The target was the sensory transduction regulator from Oceanirhabdus, possibly a single domain of it.

Target sequence: MLENTRKFHAYVVENNIPMNISESLKGYKVFKVPEIQEFNCGARANILVMITDDDLQVEIYLLNLLTVGEGKDKTAIYDYINRLNTQYPLSTFFENEGKINIRCTIPFNNNFDSKIIIDMINYLRQTVDEEYGRLRHLC

Starting nanobody, numbered sequentially along the chain: QVQLVESGGGLVQPGGRLRLSCAASGFKENIPLMQWYRQSPGTERELVAAIMVPGNFADYGDSVKGRFTISRDNAKTTVYLEMNSLKPEDTATYYCSAFGPNGDYWGRGTQVTVSS

Predicted structure:
């Protein structure tokens, strides 16, 4: 287990954070919150944390926030997502296979800190809480 | 409710090919992570391949990298494992797993036997 992956694994265990760790994927480690998470705004999402195989990058996903309805104006949705992504520089909203999601990517070198990963999960939650109503209306 | 059903196993000669399927039903949301595991008698279960949405990112165990391919249909209801250049040591029961709203779900497994 690479050093930053080991640090995050230890942090999760020591702080009783409710994440299941996937049995090792060659190159990536996947930390999963087992239950779908409910937000203050009423949105629900699966939460994943992925550490890259070079141990230098963390990807945080909040998945399946909204479903794009049949016949909805995708141009309007994508225009709004583009504006959100310019407004919130630490996150990326995106549509994939009919679902709206949010992601954050954190590069680490010699400055790895497990708490930053948790802080960024909370940042993404807050961003969703602020924008969910408008997104839901368009979807 | 939620079910995972594997199919496509069977008897094949060394060097042969098989395609396993895992049909998922009863999931209301896109499944973020689907995995294939295998287990031979007297061994521990090993992760063989994984596919993650978004991005259709795929990863493989060392013993199958370059020979096996995991893929997913556009409807996200079926995941496949294409197995090429099969070896006797690939003989195992193959299990599908999906990460869903209440944790991990498992199929019953499908038998793959590689023998001359």
């Amino acid at each position: 287990m690479l050093e930053n992956t080991r640090k995050f694994h230890a942090y999760v265990v020591e702080n009783n954070i409710p994440m299941n760790i996937s049995e090792s994927l060659k190159g990536y480690k996947v930390f999963k919150v087992p239950e779908i998470q409910e937000f203050n705004c009423g949105a629900r999402a699966n939460i994943l944390v992925m550490i890259t195989d070079d141990d230098l990058q963390v990807e945080i996903y909040l998945l399946n926030l909204l479903t794009v309805g049949e016949g909805k104006d995708k141009t309007a949705i994508y225009d709004y997502i583009n504006r959100l992504n310019t407004q919130y520089p630490l996150s990326t909203f995106f549509e994939n296979e009919g679902k709206i999601n949010i992601r954050c990517t954190i590069p680490f070198n010699n400055n790895f800190d497990s708490k930053i990963i948790i802080d960024m999960i909370n940042y993404l939650r807050q961003t969703v809480d602020e924008e969910y109503g408008r997104l839901r209306h368009l979807c | 409710q939620v079910q995972l059903v594997e199919s496509g196993g069977g008897l094949v000669q060394p060097g042969g090919r098989l395609r396993l399927s895992c049909a998922a039903s009863g999931f209301k949301e896109n499944i973020p992570l689907m995995q294939w595991y295998r287990q031979s008698p007297g061994t521990e279960r090993e992760l063989v391949a994984a596919i993650m949405v978004p991005g259709n990112f795929a990863d493989y165990g060392d013993s199958v990298k370059g020979r096996f391919t995991i893929s997913r249909d556009n409807a996200k209801t079926t995941v496949y494992l294409e197995m090429n250049s099969l070896k006797p040591e690939d003989t195992a029961t193959y299990y599908c797993s999906a990460f869903g709203p209440n944790g991990d779900y498992w199929g019953r497994g499908t038998q793959v036997t590689v023998s001359s």

All structures and binding effects were computed rather than measured.

The first candidate combined L to K at position 33, D to Y at 59, P to L at 101 and D to E at 104. For this variant, predicted binding deteriorated sharply. In the parent's CDR3, P101 lay against target I36 with a backbone hydrogen bond, and D104 formed a salt bridge with target K32. D59 in CDR2 rested on target L25, while L33 in CDR1 grazed target K32, where a lysine might be repelled. The candidate could not be placed reliably, and no single mutation could be blamed.

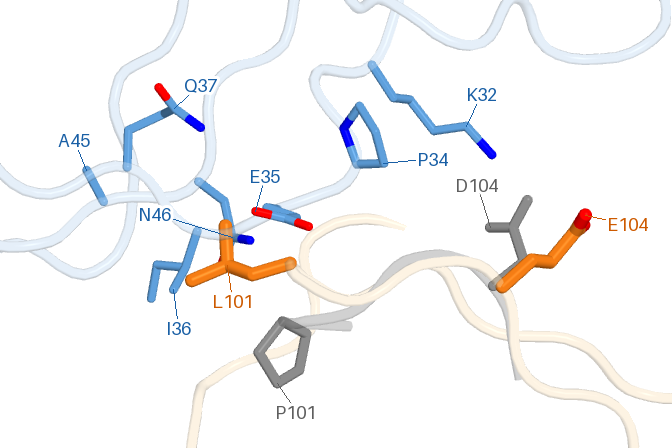
P to L at 101 and D to E at 104 on the parent's pose near target K32, P34 and I36, with old side chains gray, new ones orange and target residues blue. The close-ups each come from a single predicted structure, whose polar contacts are dashed; the text counts only contacts that most of the models share.

Applied to the starting binder, M to L at position 52, F to N at 57, F to L at 99 and D to N at 104 were predicted to be detrimental. In CDR2, M52 had covered target L48 and M50, and F57 had met target Y28. The candidate gave up two aromatic rings and the charge that paired with target K32. Any of these could have contributed, and its placement was uncertain.

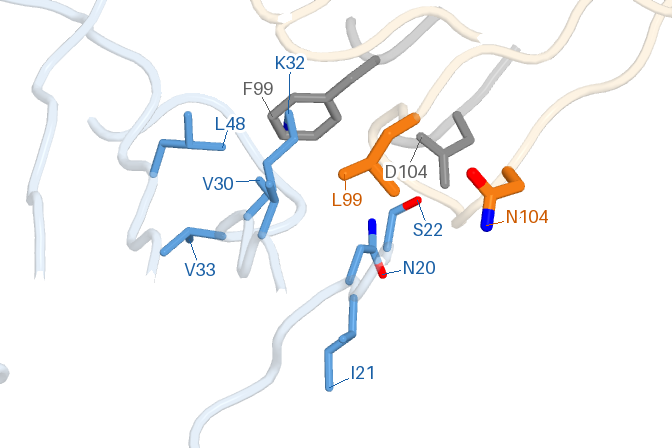
F to L at 99 and D to N at 104, with target S22, V30, K32 and L48.

For F to M at position 99 alone, predicted binding was lower. The parent's CDR3 ring sat against target K32, V33, P34 and L48. Methionine is also hydrophobic, but perhaps too slim and flexible to hold that arrangement. No dependable model of the new complex emerged.

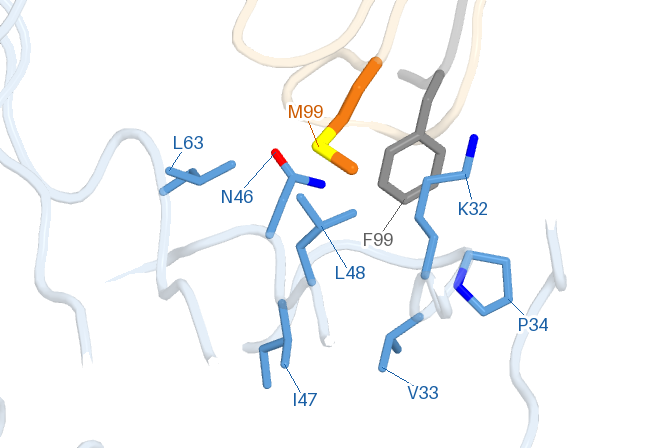
F to M at 99, with target K32, V33, P34 and L48.

N to S at position 30, P to D at 54, G to K at 55 and G to S at 100 together brought a large predicted impairment. N30 in CDR1 had hydrogen-bonded to target N64 and E97, while the glycines made little or no contact. P54 in CDR2 nestled against target Y61, L63 and F94. Putting a carboxylate on that hydrophobic patch was a plausible cost, though it was not isolated and the pose was unresolved.

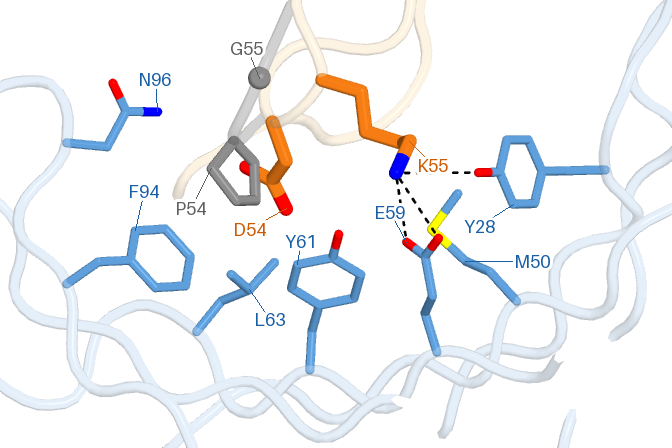
P to D at 54 and G to K at 55, with target Y61, L63, F94 and N96.

With P to F at position 101, the complex was expected to form less readily. Proline restricts the backbone, and may have held CDR3 in shape for its hydrogen bond to target I36. No reliable pose showed where the ring would go in this parent.

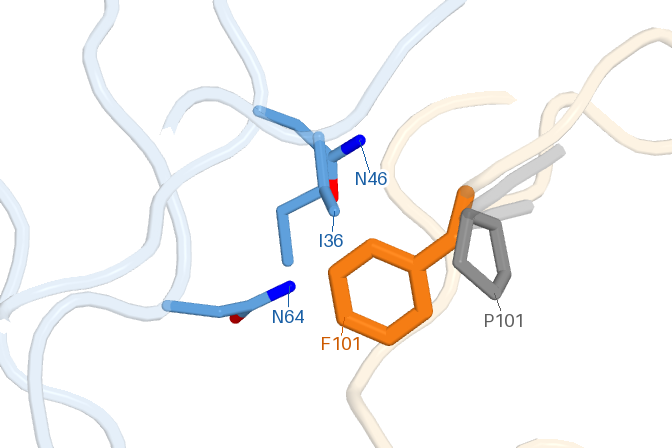
P to F at 101, with target I36, N46 and N64.

After F to V at position 99, the modelled interface was much less stable. The binding geometry was uncertain, but short, branched valine probably could not span the surface from target K32 to L48. It fared worse than the longer methionine had.

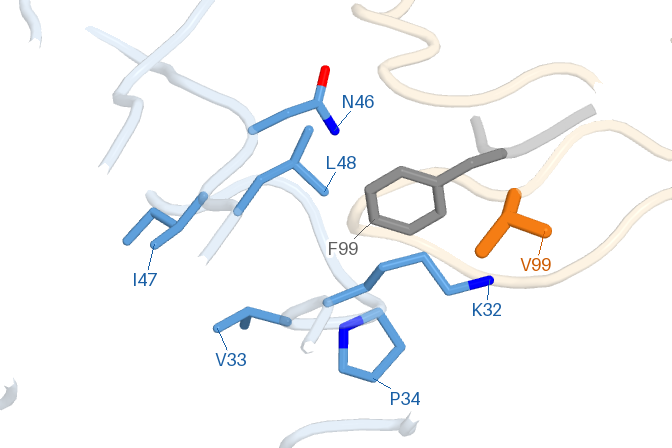
F to V at 99 on the parent's pose, with target K32, P34 and L48.

For the candidate with N to D at position 30 and L to R at 33, both in CDR1, predicted binding deteriorated severely. Aspartate lacks the amide donor that N30 could offer the backbone of target E97, and arginine would put a positive charge near target K32. Either could have hurt, and no trustworthy pose distinguished them.

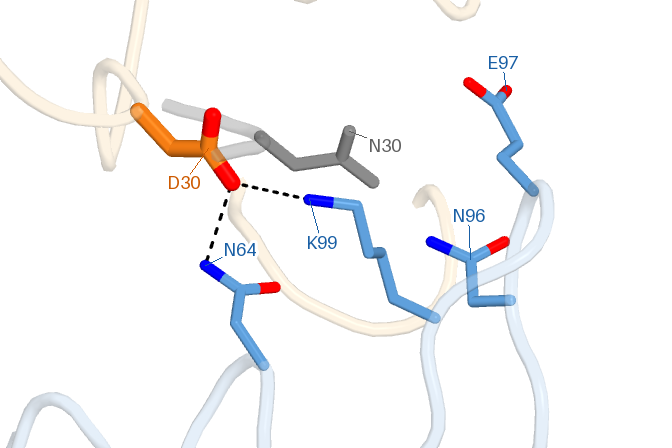
N to D at 30, with target N64, E97 and K99.

V to A at position 53 with F to V at 99 was predicted to be strongly detrimental. V53 in CDR2 had only brushed target L63 and N96, and the candidate found no clear placement. Valine at 99 had caused a large drop alone, so the alanine's effect could not be read.

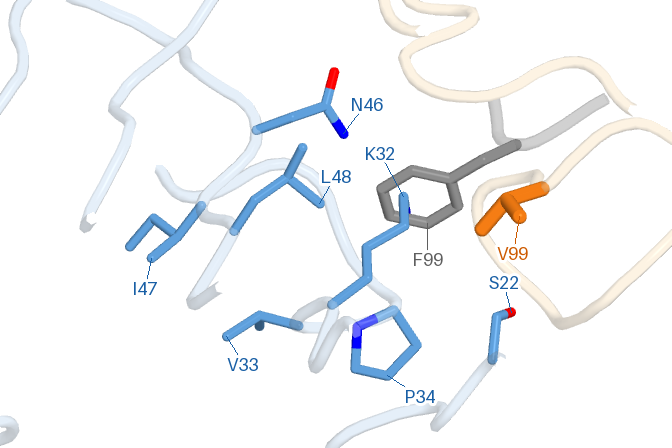
F to V at 99, with target K32, V33, P34 and L48.

For A to V at position 50, F to Y at 57, G to D at 103 and D to G at 104, computed binding was far lower. The CDR2 mutations added bulk against target L25 and Y28. The CDR3 pair removed the acid that met target K32 and replaced a glycine whose backbone bonded to target P34. Crowding or a distorted loop could have been responsible, but the pose was too uncertain to tell.

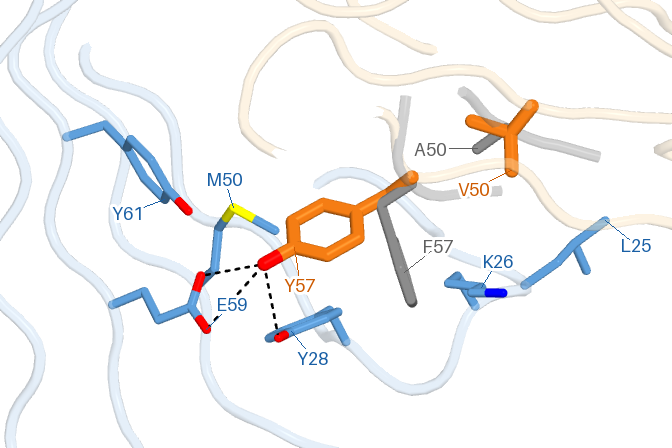
F to Y at 57 and A to V at 50, with target L25, Y28 and M50.

G to D at position 100 gave a large predicted impairment. This CDR3 glycine had only skimmed target P34 and N46, so lost contacts hardly explained it, and the candidate had no settled pose. The loop may have needed glycine's flexibility or lacked room for a charged side chain.

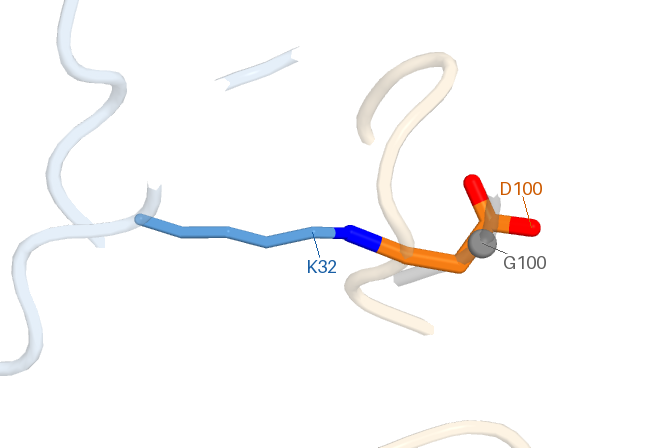
G to D at 100, with target K32.

With F to L at position 99 and G to P at 103, the complex was predicted to form less readily. Leucine offered less surface to target K32 and L48, and proline, lacking a backbone NH, may have disturbed the bond to target P34. No reliable placement separated these effects.

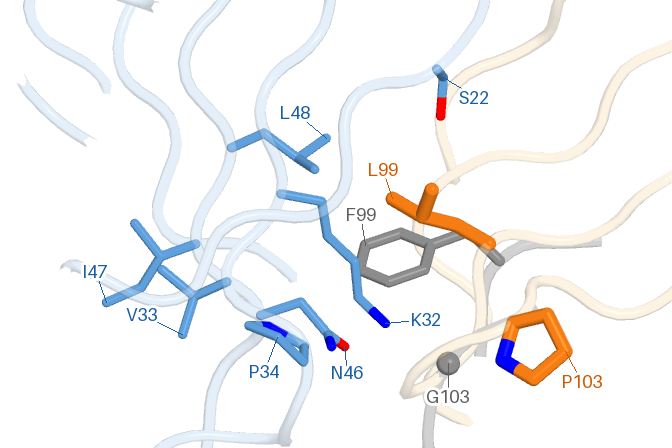
F to L at 99 and G to P at 103, with target K32, P34 and L48.

After F to K at position 57, the modelled interface was more stable. Phenylalanine had simply leaned on target Y28. Lysine kept that contact, added a backbone hydrogen bond to it, formed a salt bridge with target E59 and hydrogen-bonded to target Y61. A long aliphatic stem with a charged tip apparently suited this mix of aromatic and acidic neighbors. This candidate became the parent.

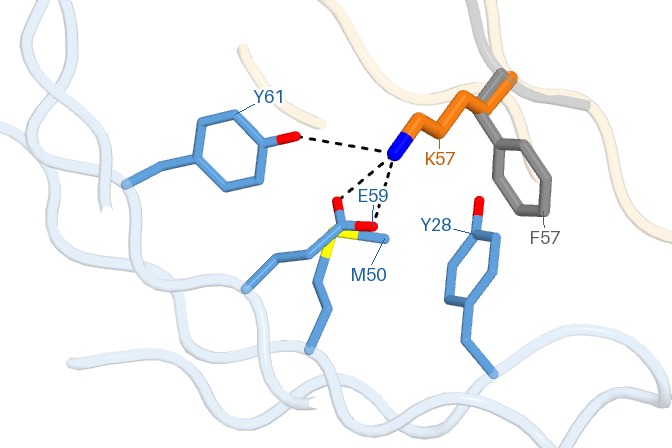
F to K at 57, with target Y28, E59 and Y61.

For the candidate with N to Q at position 30 and D to A at 59, predicted binding deteriorated. Q30 still engaged target N64, E97 and K99. Binder D59, however, had been hydrogen-bonding to the backbone of target K26, G27 and Y28, whereas alanine merely touched Y28. Losing those bonds was the likelier cause, though neither mutation was tried alone.

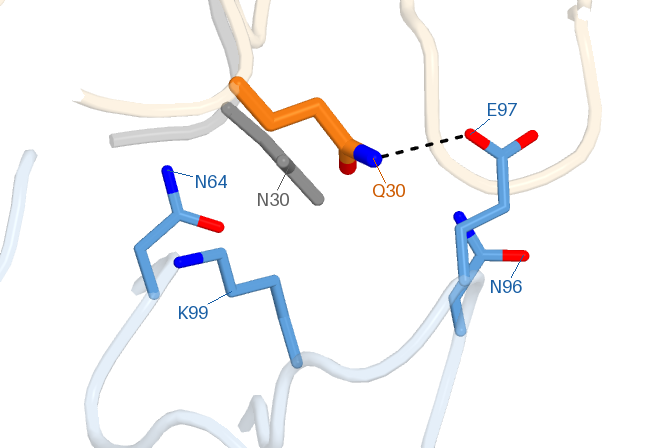
N to Q at 30, with target N64, E97 and K99.

Applied to the same parent, M to T at position 52 was predicted to be highly detrimental. M52 had reached from CDR2 to target M50 and Y61. Short, polar threonine probably left that hydrophobic surface uncovered, and the complex could not be modelled with confidence.

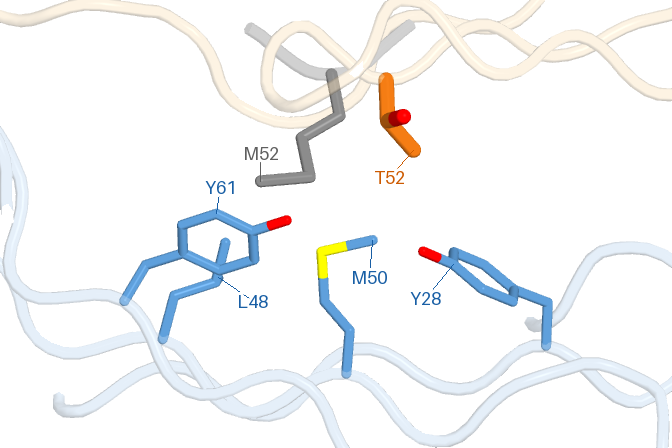
M to T at 52, with target L48, M50 and Y61.

For N to G at position 30 with M to F at 52, predicted binding was higher. F52 kept target M50 and Y61 and also reached target L25 and L63, suggesting that a broad ring filled the patch better. G30 gave up the asparagine's hydrogen bonds, while neighboring binder E29 traded its salt bridge with target K99 for one with target R44. The credit could not be divided, and both mutations were carried forward.

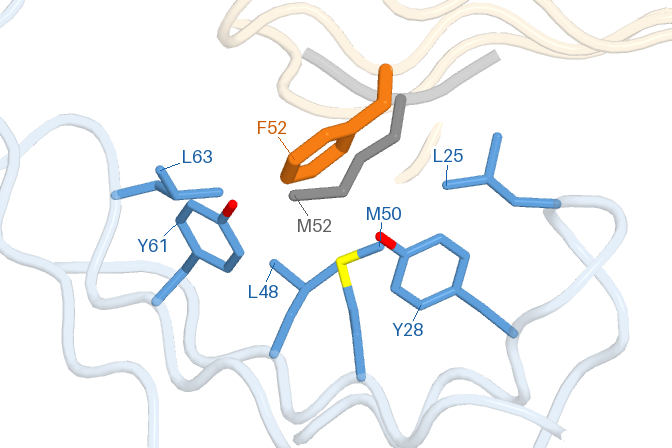
M to F at 52, with target L25, M50, Y61 and L63.

F to V at position 99 on this new parent meant a large predicted impairment. F99 had been resting on target K32, P34, N46 and L48, and with valine the pose was again lost. The gains elsewhere apparently could not offset a short side chain here.

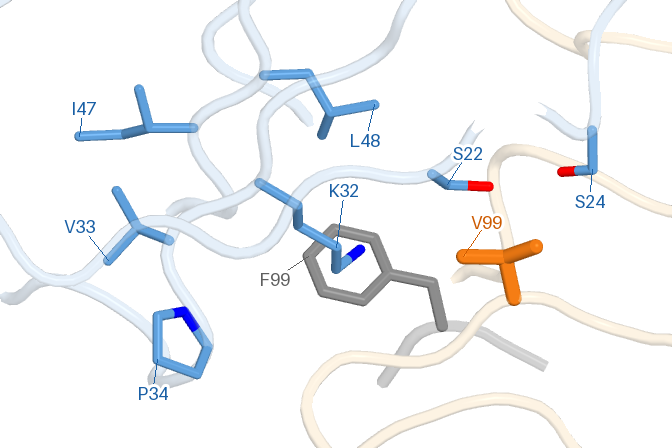
F to V at 99, with target K32, P34 and L48.

With L to M at position 33, G to D at 55, F to M at 99 and P to F at 101, the complex was expected to form much more readily. The pose shifted. F101 left the proline's site at target I36, settled against target K32, N46 and L48, and made a backbone hydrogen bond to target N20. M99 lay along target S22, V30 and K32. In CDR2, D55 formed a salt bridge with target R103 and P54 gained a backbone bond to target N96. M33 made only light contact, and binder E29 lost its bridge to target R44.

The mutations at 99 and 101 had each lowered predicted binding alone in the starting design. Here F101 took over much of F99's former site, so they may have worked as a pair, although the other mutations and the different parent could also have mattered. All four were carried forward.

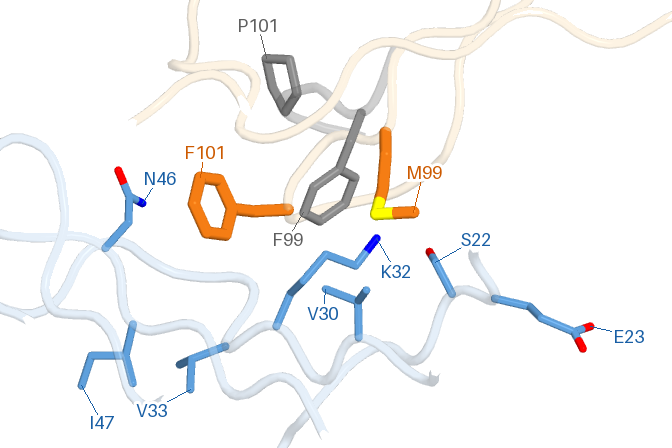
P to F at 101 and F to M at 99, with the old binder laid onto the new pose near target S22, V30, K32 and N46.

After F to L at position 52, the modelled interface was much less stable. Leucine retained target M50 and Y61 but no longer reached target L48. Binder F101 also lost L48, and binder P54 lost target F94. New polar contacts, from binder D55 to target Y61 and from binder K57 to target E59, did not compensate. The ring at 52 thus seemed to support packing well beyond its own.

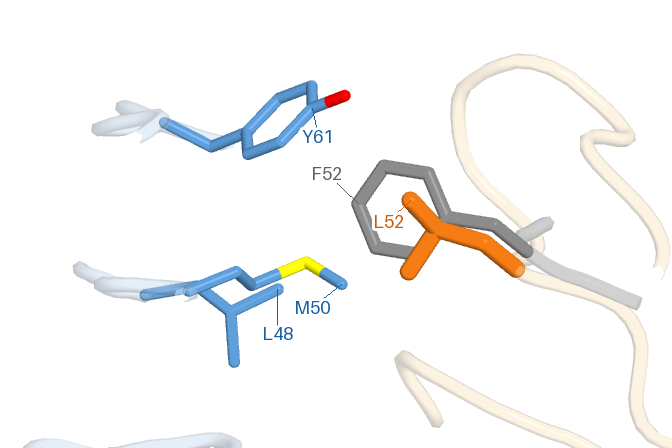
F to L at 52, with target L48, M50 and Y61.

The best design was therefore the parent of that candidate, carrying G30, M33, F52, D55, K57, M99 and F101. It had a confidently modelled interface and was predicted to bind far better than the start.

Final sequence: QVQLVESGGGLVQPGGRLRLSCAASGFKEGIPMMQWYRQSPGTERELVAAIFVPDNKADYGDSVKGRFTISRDNAKTTVYLEMNSLKPEDTATYYCSAMGFNGDYWGRGTQVTVSS

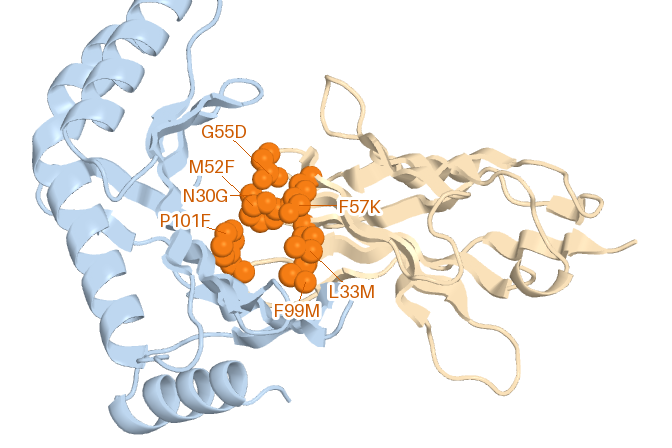
The whole final complex, with the target pale blue, the binder pale orange and side chains that differ from the start as orange spheres.

The predictions favored a binder that covered the target's hydrophobic strand surface at L48, M50, Y61, L63 and F94. Phenylalanine at binder position 52 was the best-supported choice there, with P54 and P32 alongside it. In CDR3, they favored a large hydrophobic residue against target K32, N46 and L48, supplied first by F99 and later by F101 with methionine at 99. G100 bonded to target K32 through its backbone.

Around that core, the favored design matched the target's charges: binder D55 with target R103, binder D59 with target K26, binder D104 with target K32, and framework R72 with target E97. Lysine at 57 helped when introduced, though its salt bridge did not persist in the final pose.

The predictions argued against threonine or leucine at 52, valine at 99, aspartate at 100, and making either the methionine mutation at 99 or the phenylalanine mutation at 101 alone in the starting design. With less certainty, since these came only in combinations, they also disfavored a positive charge at 33, an acid at 54, and removing the acids at 59 or 104.